How can a small protein grip an exposed β-sheet, with nonpolar side chains across its face, charges around its rim and backbone hydrogen bonds to satisfy along its edge? This site on holo-[acyl-carrier-protein] synthase from Hydrogenibacillus poses that problem to an 83-residue minibinder built from three helices and a strand.

Target: MIVGVGIDLVDQARLARLLERRPRFIERVLTPAERAALPAEGRRRLEFISGRFAAKEALAKAFGTGIGGRFSFQDISLLPGPGGRPAVRAEGDRLKAALGAPGDVRIHVAISHERSHTVAVAIVERWSSAPRLDIDMG

Starting binder: DLEGLSEEEERRLFEEAEEELVEIFEELGFSKKEAQEIARAFLKALRKFFRNPKFSEEIEKDLKEYLQKRFGNKDVDVRVDAN

A model of the two together, with the target as the first chain:
């Protein structure tokens, strides 16, 4: 069951200017694991940062609290995965506690880039771990 | 204020987003046809927001109503914003 949806748009030119003025922004937004995968320079670097920023903002909206409540930038990593879509990994205990068992809550993120814009959609779904109550034993 | 994209650039942005959304909805257990229908509803909201960011509340309401009708979940929350 889908319980939350967040959508975020990022202007890459504005982000690039922010990064020039505040280079520590990367450390605020990206986890150590994400920084290890960060492209060294160029368009791919900007898209990597923009994508993770947009995705984490979208995810915070999908949880309904924004950054700082139940969710911070450091609570999740979006790492390169097979097939192009980033793999989502919970970091630390705050988000793992909110997620419970792997079947309780699932996070899905879609990220798309074009020259000057990034769009991210985050979808949070909640699963029931209980057996079905309507089993008919005849 | 979002910078405008050419029509072709905008199409590529949202086509890529739609493809990823279809994959997500298939992972959620929908058929390909159903996943495409739901992804198109998301795409419509995304494009509307991209072109008219000041209507974020209307877009949130419309997508929320769609999801509530489609999935029967009264408690779904939808938030849309730009950075």
């Amino acid at each position: 069951m889908i319980v939350g949806v967040g959508i975020d748009l990022v202007d890459q030119a504005r982000l690039a200017r922010l990064l020039e003025r505040r280079p520590r922004f990367i450390e605020r937004v990206l986890t150590p694991a994400e920084r290890a995968a960060l492209p060294a320079e160029g368009r791919r670097r900007l898209e990597f940062i923009s994508g993770r920023f947009a995705a984490k903002e979208a995810l915070a909206k999908a949880f309904g609290t924004g950054i700082g409540g139940r969710f911070s930038f450091q609570d999740i990593s979006l790492l390169p995965g097979p097939g192009g879509r980033p793999a989502v990994r919970a970091e630390g205990d705050r988000l793992k506690a909110a997620l419970g068992a792997p079947g309780d809550v699932r996070i899905h993120v879609a990220i798309s880039h074009e020259r000057s814009h990034t769009v991210a959609v985050a979808i949070v779904e909640r699963w029931s771990s209980a057996p079905r109550l309507d089993i008919d034993m005849g | 204020d979002l910078e405008g994209l050419s029509e072709e650039e905008e199409r590529r942005l949202f086509e890529e987003a739609e493809e990823e959304l279809v994959e997500i909805f298939e992972e959620l257990g929908f058929s390909k046809k159903e996943a495409q229908e739901i992804a198109r509803a998301f795409l419509k909201a995304l494009r509307k927001f991209f072109r008219n960011p000041k209507f974020s509340e209307e877009i949130e309401k419309d997508l929320k109503e769609y999801l509530q009708k489609r999935f029967g979940n009264k408690d779904v929350d939808v938030r849309v914003d730009a950075n």

All structures and binding effects here are computed, not measured. Each design is made from, and compared with, the best so far, called the reference.

## Design 1

Q: Would E to P at position 16, with D to E at position 77, be expected to raise or lower binding?

A: Neither; predicted binding is about the same, and the reference stays. In the first helix, proline gives up a hydrogen bond to target S112, which seems dispensable. Binder position 77 pairs with target V3 and V5 through its backbone, as either side chain allows.

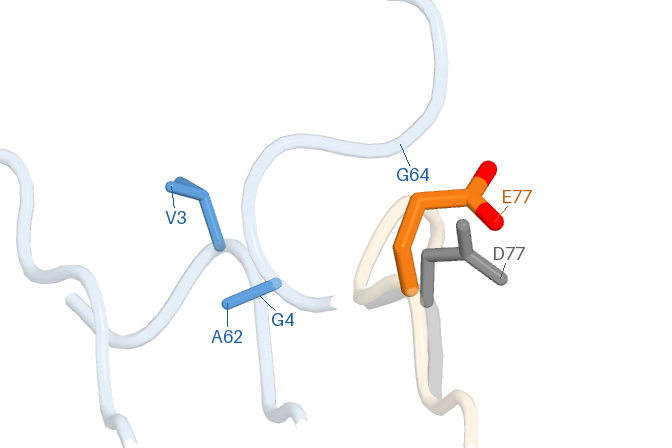
D to E at position 77, with the old side chain gray, the new one orange, and target V3, G4, A62 and G64 blue. The close-ups each come from a single predicted structure, whose polar contacts are dashed; the text follows the consensus of the predictions, so the two can differ.

## Design 2

Q: Does E to Q at position 20 make the binder less effective?

A: No, it is predicted to be more effective, and becomes the reference. This first-helix residue still touches target A110 and hydrogen-bonds to the I111 backbone, and now also rests against R85. Binder L21 and I24 lose contact with target A110. A neutral amide may be easier to bury here than a carboxylate.

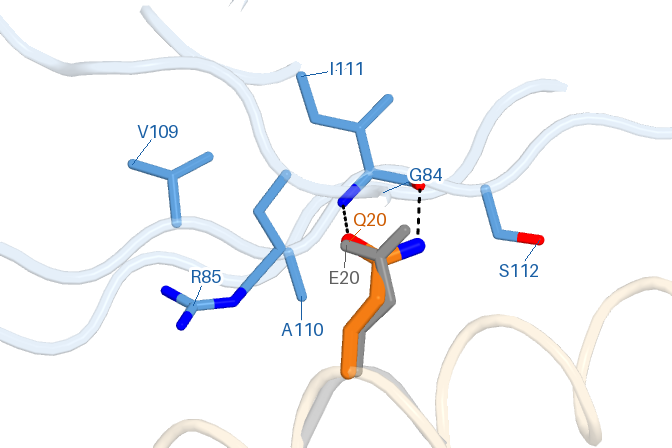
E to Q at position 20, near target R85, A110 and I111.

## Design 3

Q: Does N to Q at position 73 make a weaker binder?

A: Not weaker, just about equivalent in the prediction, so the reference stays. Either loop amide touches target M1 and hydrogen-bonds to the I2 backbone. Binder V76 loses its contacts with target I2 and V3 at no evident cost.

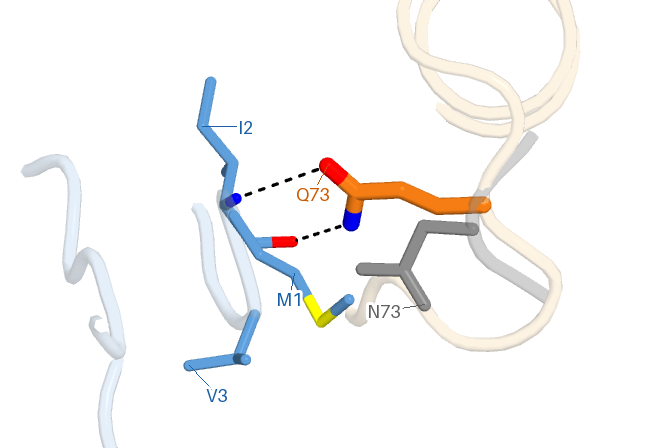
N to Q at position 73, beside target M1, I2 and V3.

## Design 4

Q: Would F to V at position 42, with V to Y at position 78, compromise the binder's hold?

A: Yes, the predicted hold is far weaker, and neither is kept. In the second helix, F42 spans target V5, V121 and I123, whereas valine reaches only V121. On the binder's strand, tyrosine loses the contact with target V5, and the pose shifts. Either substitution could disrupt the fit against this nonpolar patch.

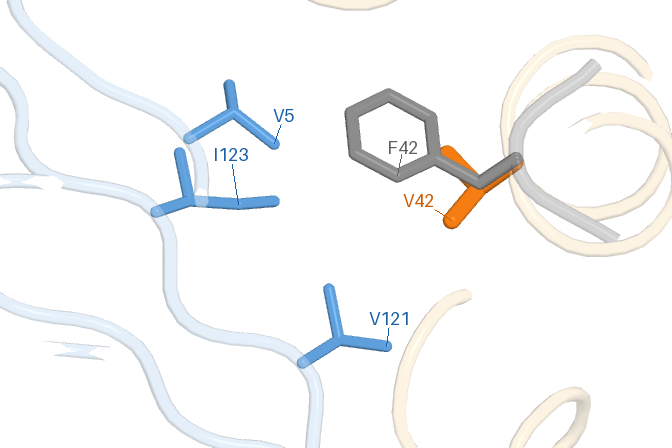
F to V at position 42, facing target V5, V121 and I123.

## Design 5

Q: Should V to I at position 78, with N to I at position 83, raise or lower binding?

A: Lower it greatly, by prediction, so both are dropped. Binder I78 only grazes target V5. The terminal N83 hydrogen-bonds to target D8 and L9 and lies against F53 and E57; isoleucine keeps none of these interactions. Lost polar bonding may matter, though the substitution at 78 could also contribute.

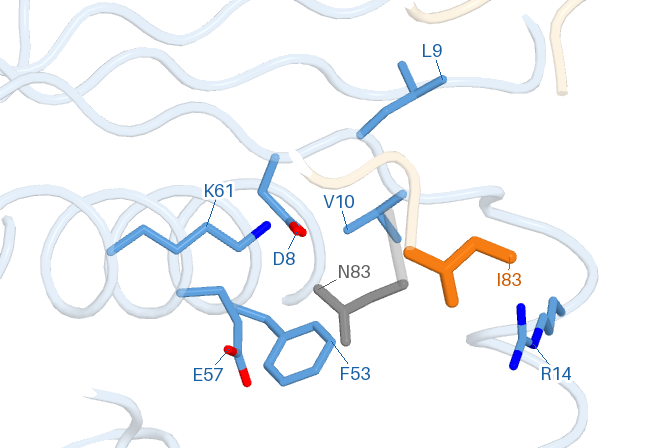
N to I at position 83, near target D8, L9, R14 and F53.

## Design 6

Q: Do L to M at position 46 and N to S at position 83 make the binder less effective?

A: No, modelled binding improves, and both enter the reference. In the second helix, methionine covers target I7 and V121 as leucine does. Serine keeps the hydrogen bonds to target D8 and L9, leaves E57 and adds a backbone hydrogen bond with R14. Binder F14 also gains contact with target V119. Neither substitution can be credited alone.

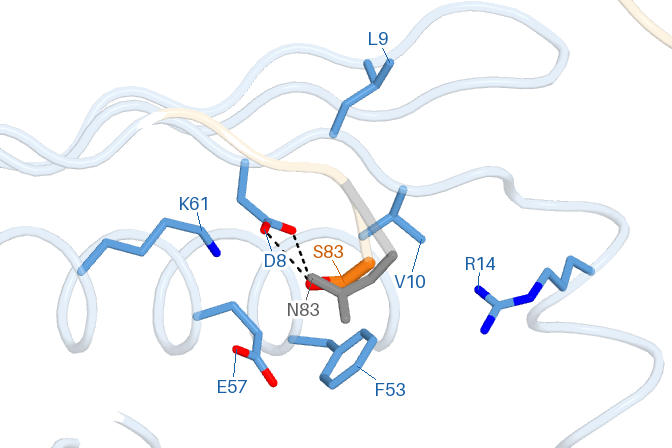
N to S at position 83, near target D8, L9, R14 and F53.

## Design 7

Q: Is the binder weaker with L to H at position 5 and E to H at position 16?

A: It is predicted to be roughly equivalent, and the reference stands. Binder loop position 5 loses contact with target E114 and H117, H16 only brushes target S112, and binder E9 loses its salt bridge to target R115. These rim contacts appear to contribute little.

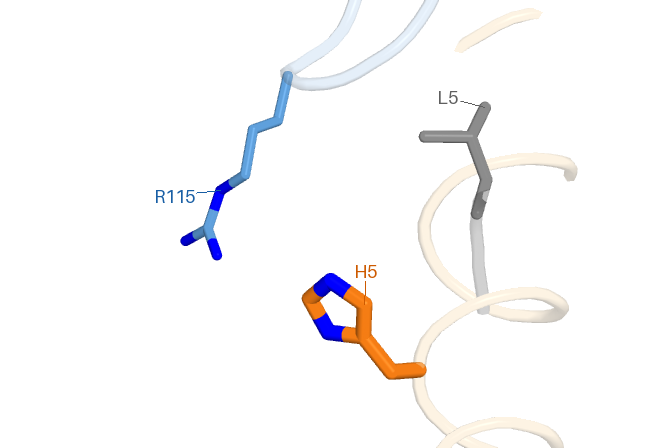
L to H at position 5, near target R115, with the old binder laid onto the new pose.

## Design 8

Q: Would R to E at position 12, with L to D at position 63, loosen the hold?

A: Yes, the prediction is far worse, and both are discarded. The binder cannot be placed reliably, so its new contacts are unknown. Glutamate could turn R12's salt bridge with target E114 into repulsion. Binder L63, in the third helix, scarcely reaches target I7, so a charge there might instead disturb the binder's own fold.

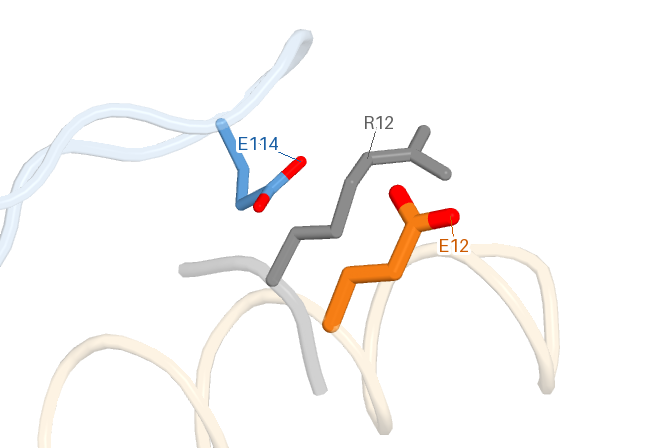
R to E at position 12, with target E114.

## Design 9

Q: Would D to R at position 75 be expected to raise or lower binding?

A: Lower it sharply, according to the computation, so aspartate stays. Either loop residue only skims target V3. Farther away, binder D81 loses backbone pairing with target L9, and binder F14 leaves target V119. The local contacts do not explain so large an effect.

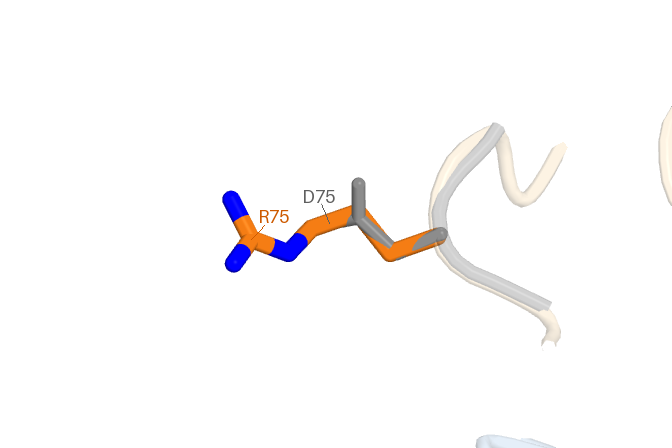
D to R at position 75, with no target residue close enough to draw.

## Design 10

Q: Do F to I at position 50 and S to N at position 83 make the binder less effective?

A: Yes, far less effective in the model, and neither is retained. In the second helix, isoleucine keeps contact with target L9 but loses H117. Asparagine preserves serine's contacts and adds target D11 and E57. Since earlier references carry N83, suspicion falls on the missing aromatic ring, but this pair cannot prove it.

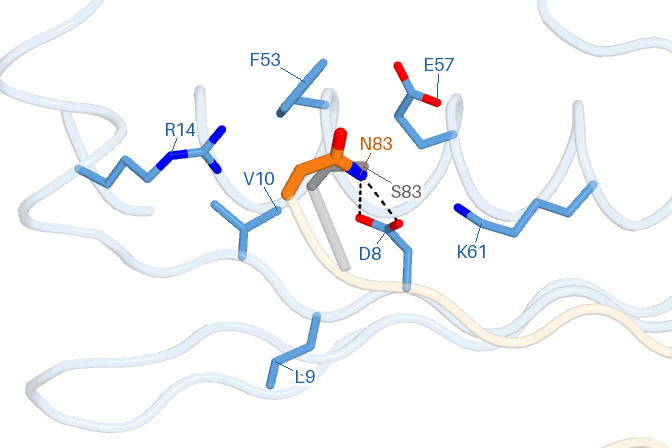
S to N at position 83, near target D8, L9, R14 and E57.

## Design 11

Q: Does Q to W at position 20 make a weaker binder?

A: Yes, a weaker one is predicted, so glutamine stays. Tryptophan retains the contacts with target R85, A110 and I111 and adds G84. The contacts alone do not explain the decline; perhaps the rigid ring fits less comfortably than a flexible amide.

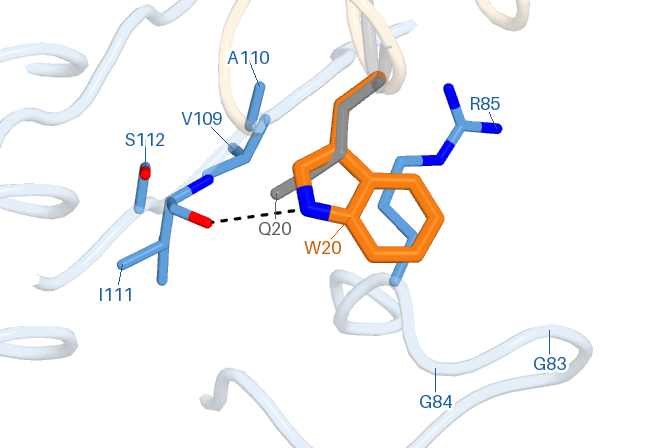
Q to W at position 20, near target G84, R85, A110 and I111.

## Design 12

Q: Would E to L at position 9, with V to I at position 76, compromise the hold?

A: Unlikely; the expected hold is about the same, and the reference is unchanged. In the first helix, leucine removes both a salt bridge to target R115 and a like-charge approach to E114, effects that may cancel. Loop position 76 touches target I2 with either branched side chain.

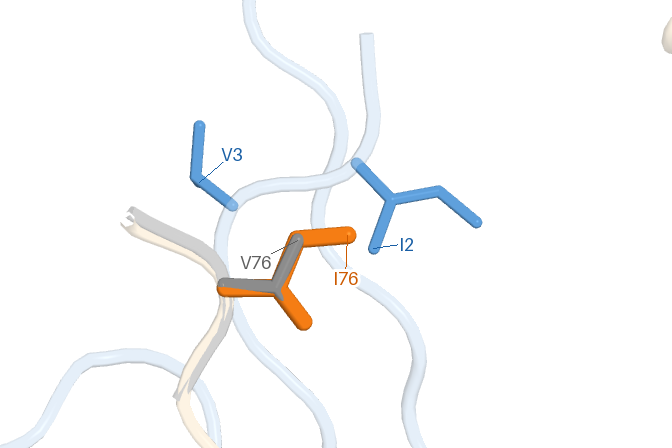
V to I at position 76, beside target I2 and V3.

## Design 13

Q: Should A to F at position 17, with I to V at position 24, raise or lower binding?

A: Lower it, the model predicts, and both first-helix substitutions are dropped. Where alanine hardly reaches the sheet, phenylalanine covers target A110 to S112 and V119 to V121. However, binder F14 and E16 lose packing against target V119 and S112, respectively. Valine still meets target R85 and H108. The ring may crowd its neighbours, or the smaller valine may fit less snugly.

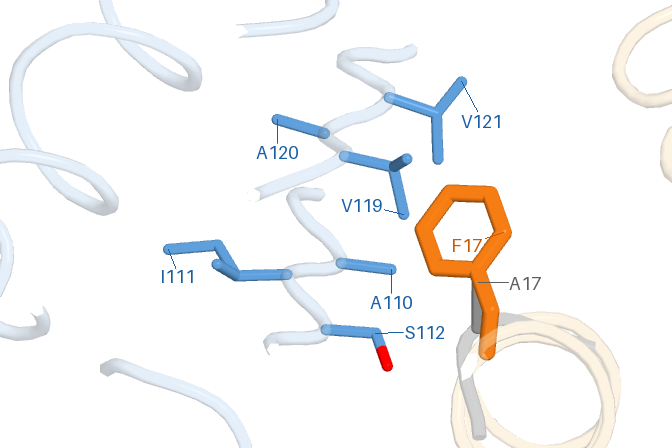
A to F at position 17, facing target A110, S112, V119 and V121.

## Design 14

Q: Do E to R at position 9 and D to G at position 81 make the binder less effective?

A: No, it is computed to be about equally effective, and the reference stands. Arginine replaces the salt bridge to target R115 with a like-charge encounter, again suggesting a tolerant position. Glycine loses contact with target K61 but keeps the strand's backbone bonds to I7 and L9, which may matter more.

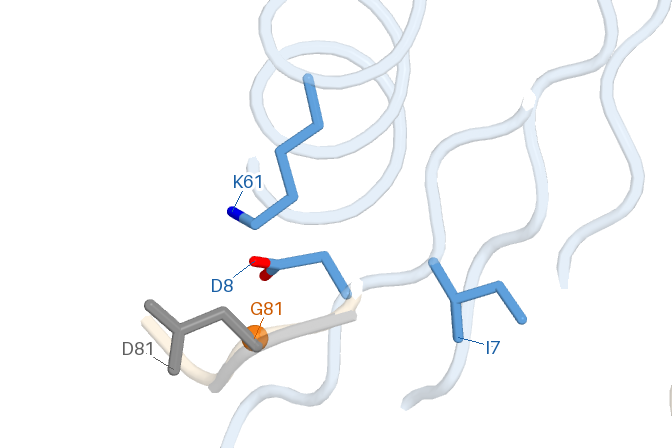
D to G at position 81, near target I7, D8 and K61.

## Design 15

Q: Is the binder weaker with L to I at position 28 and N to Q at position 73?

A: It is predicted to be stronger, in fact, and both join the reference. In the first helix, I28 keeps contact with target I2 and H108 and adds E125. Binder Q73 shifts its packing from target M1 to I2, retaining its hydrogen bond, while binder D1 gains a salt bridge to target R115. Q73 alone is neutral in an earlier reference, which hints at I28 or the combination as the cause.

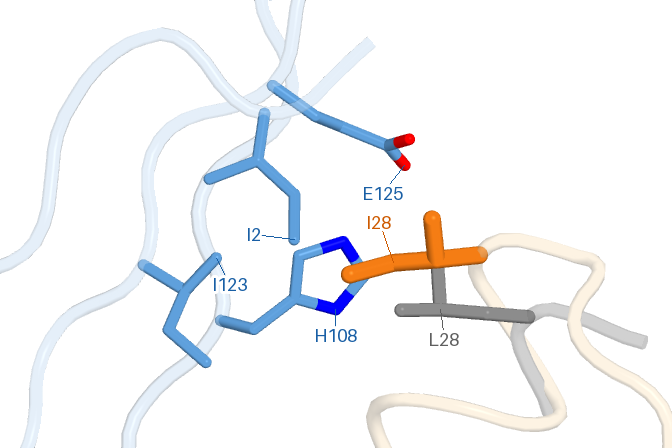
L to I at position 28, near target I2, H108, I123 and E125.

## Design 16

Q: Would F to H at position 49 compromise the hold?

A: Yes, severely in the prediction, so phenylalanine stays. From the second helix, F49 rests on target L9, whereas histidine finds no lasting target contact. A smaller, more polar ring probably suits this leucine poorly.

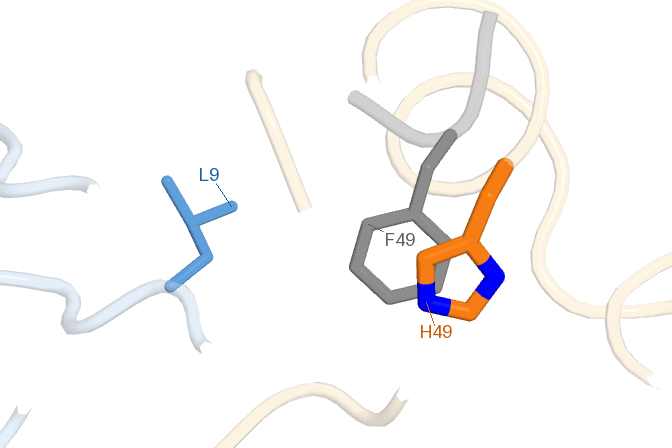
F to H at position 49, with target L9.

## The final design

The best is design 15, predicted to bind far better than the start. It carries E to Q at position 20, L to I at position 28, L to M at position 46, N to Q at position 73 and N to S at position 83.

Final binder: DLEGLSEEEERRLFEEAEEQLVEIFEEIGFSKKEAQEIARAFLKAMRKFFRNPKFSEEIEKDLKEYLQKRFGQKDVDVRVDAS

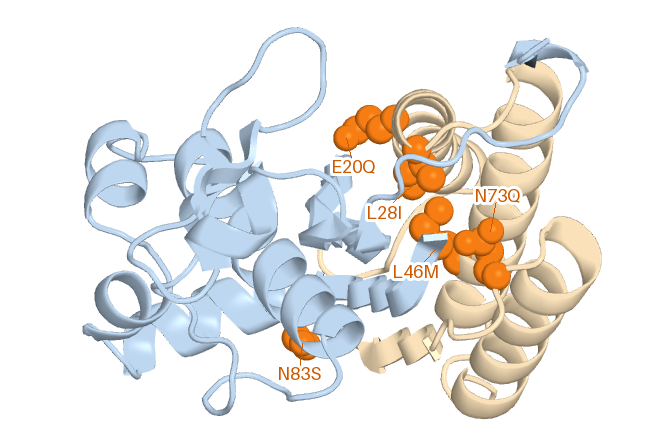
The final complex, with the target pale blue, the binder pale orange and side chains that differ from the start as orange spheres.

The predictions favor a binder strand whose backbone at positions 77, 79 and 81 pairs with the target's edge from V3 to L9. Beside it they favor nonpolar cover for the sheet: phenylalanines at binder positions 42, 49 and 50, methionine at 46 and compact valine at 78. The preferred binder also has a neutral amide at 20, a branched aliphatic residue at 28 and a small polar one at 83, although several of these preferences rest on paired substitutions.

Binder positions 5, 9 and 16 appear tolerant. The predictions disfavor tryptophan at 20, histidine at 49 and arginine at 75. Less certainly, they argue against shrinking the aromatics, adding bulk at 17 or 78, reversing the charge at 12, or placing a charge at 63.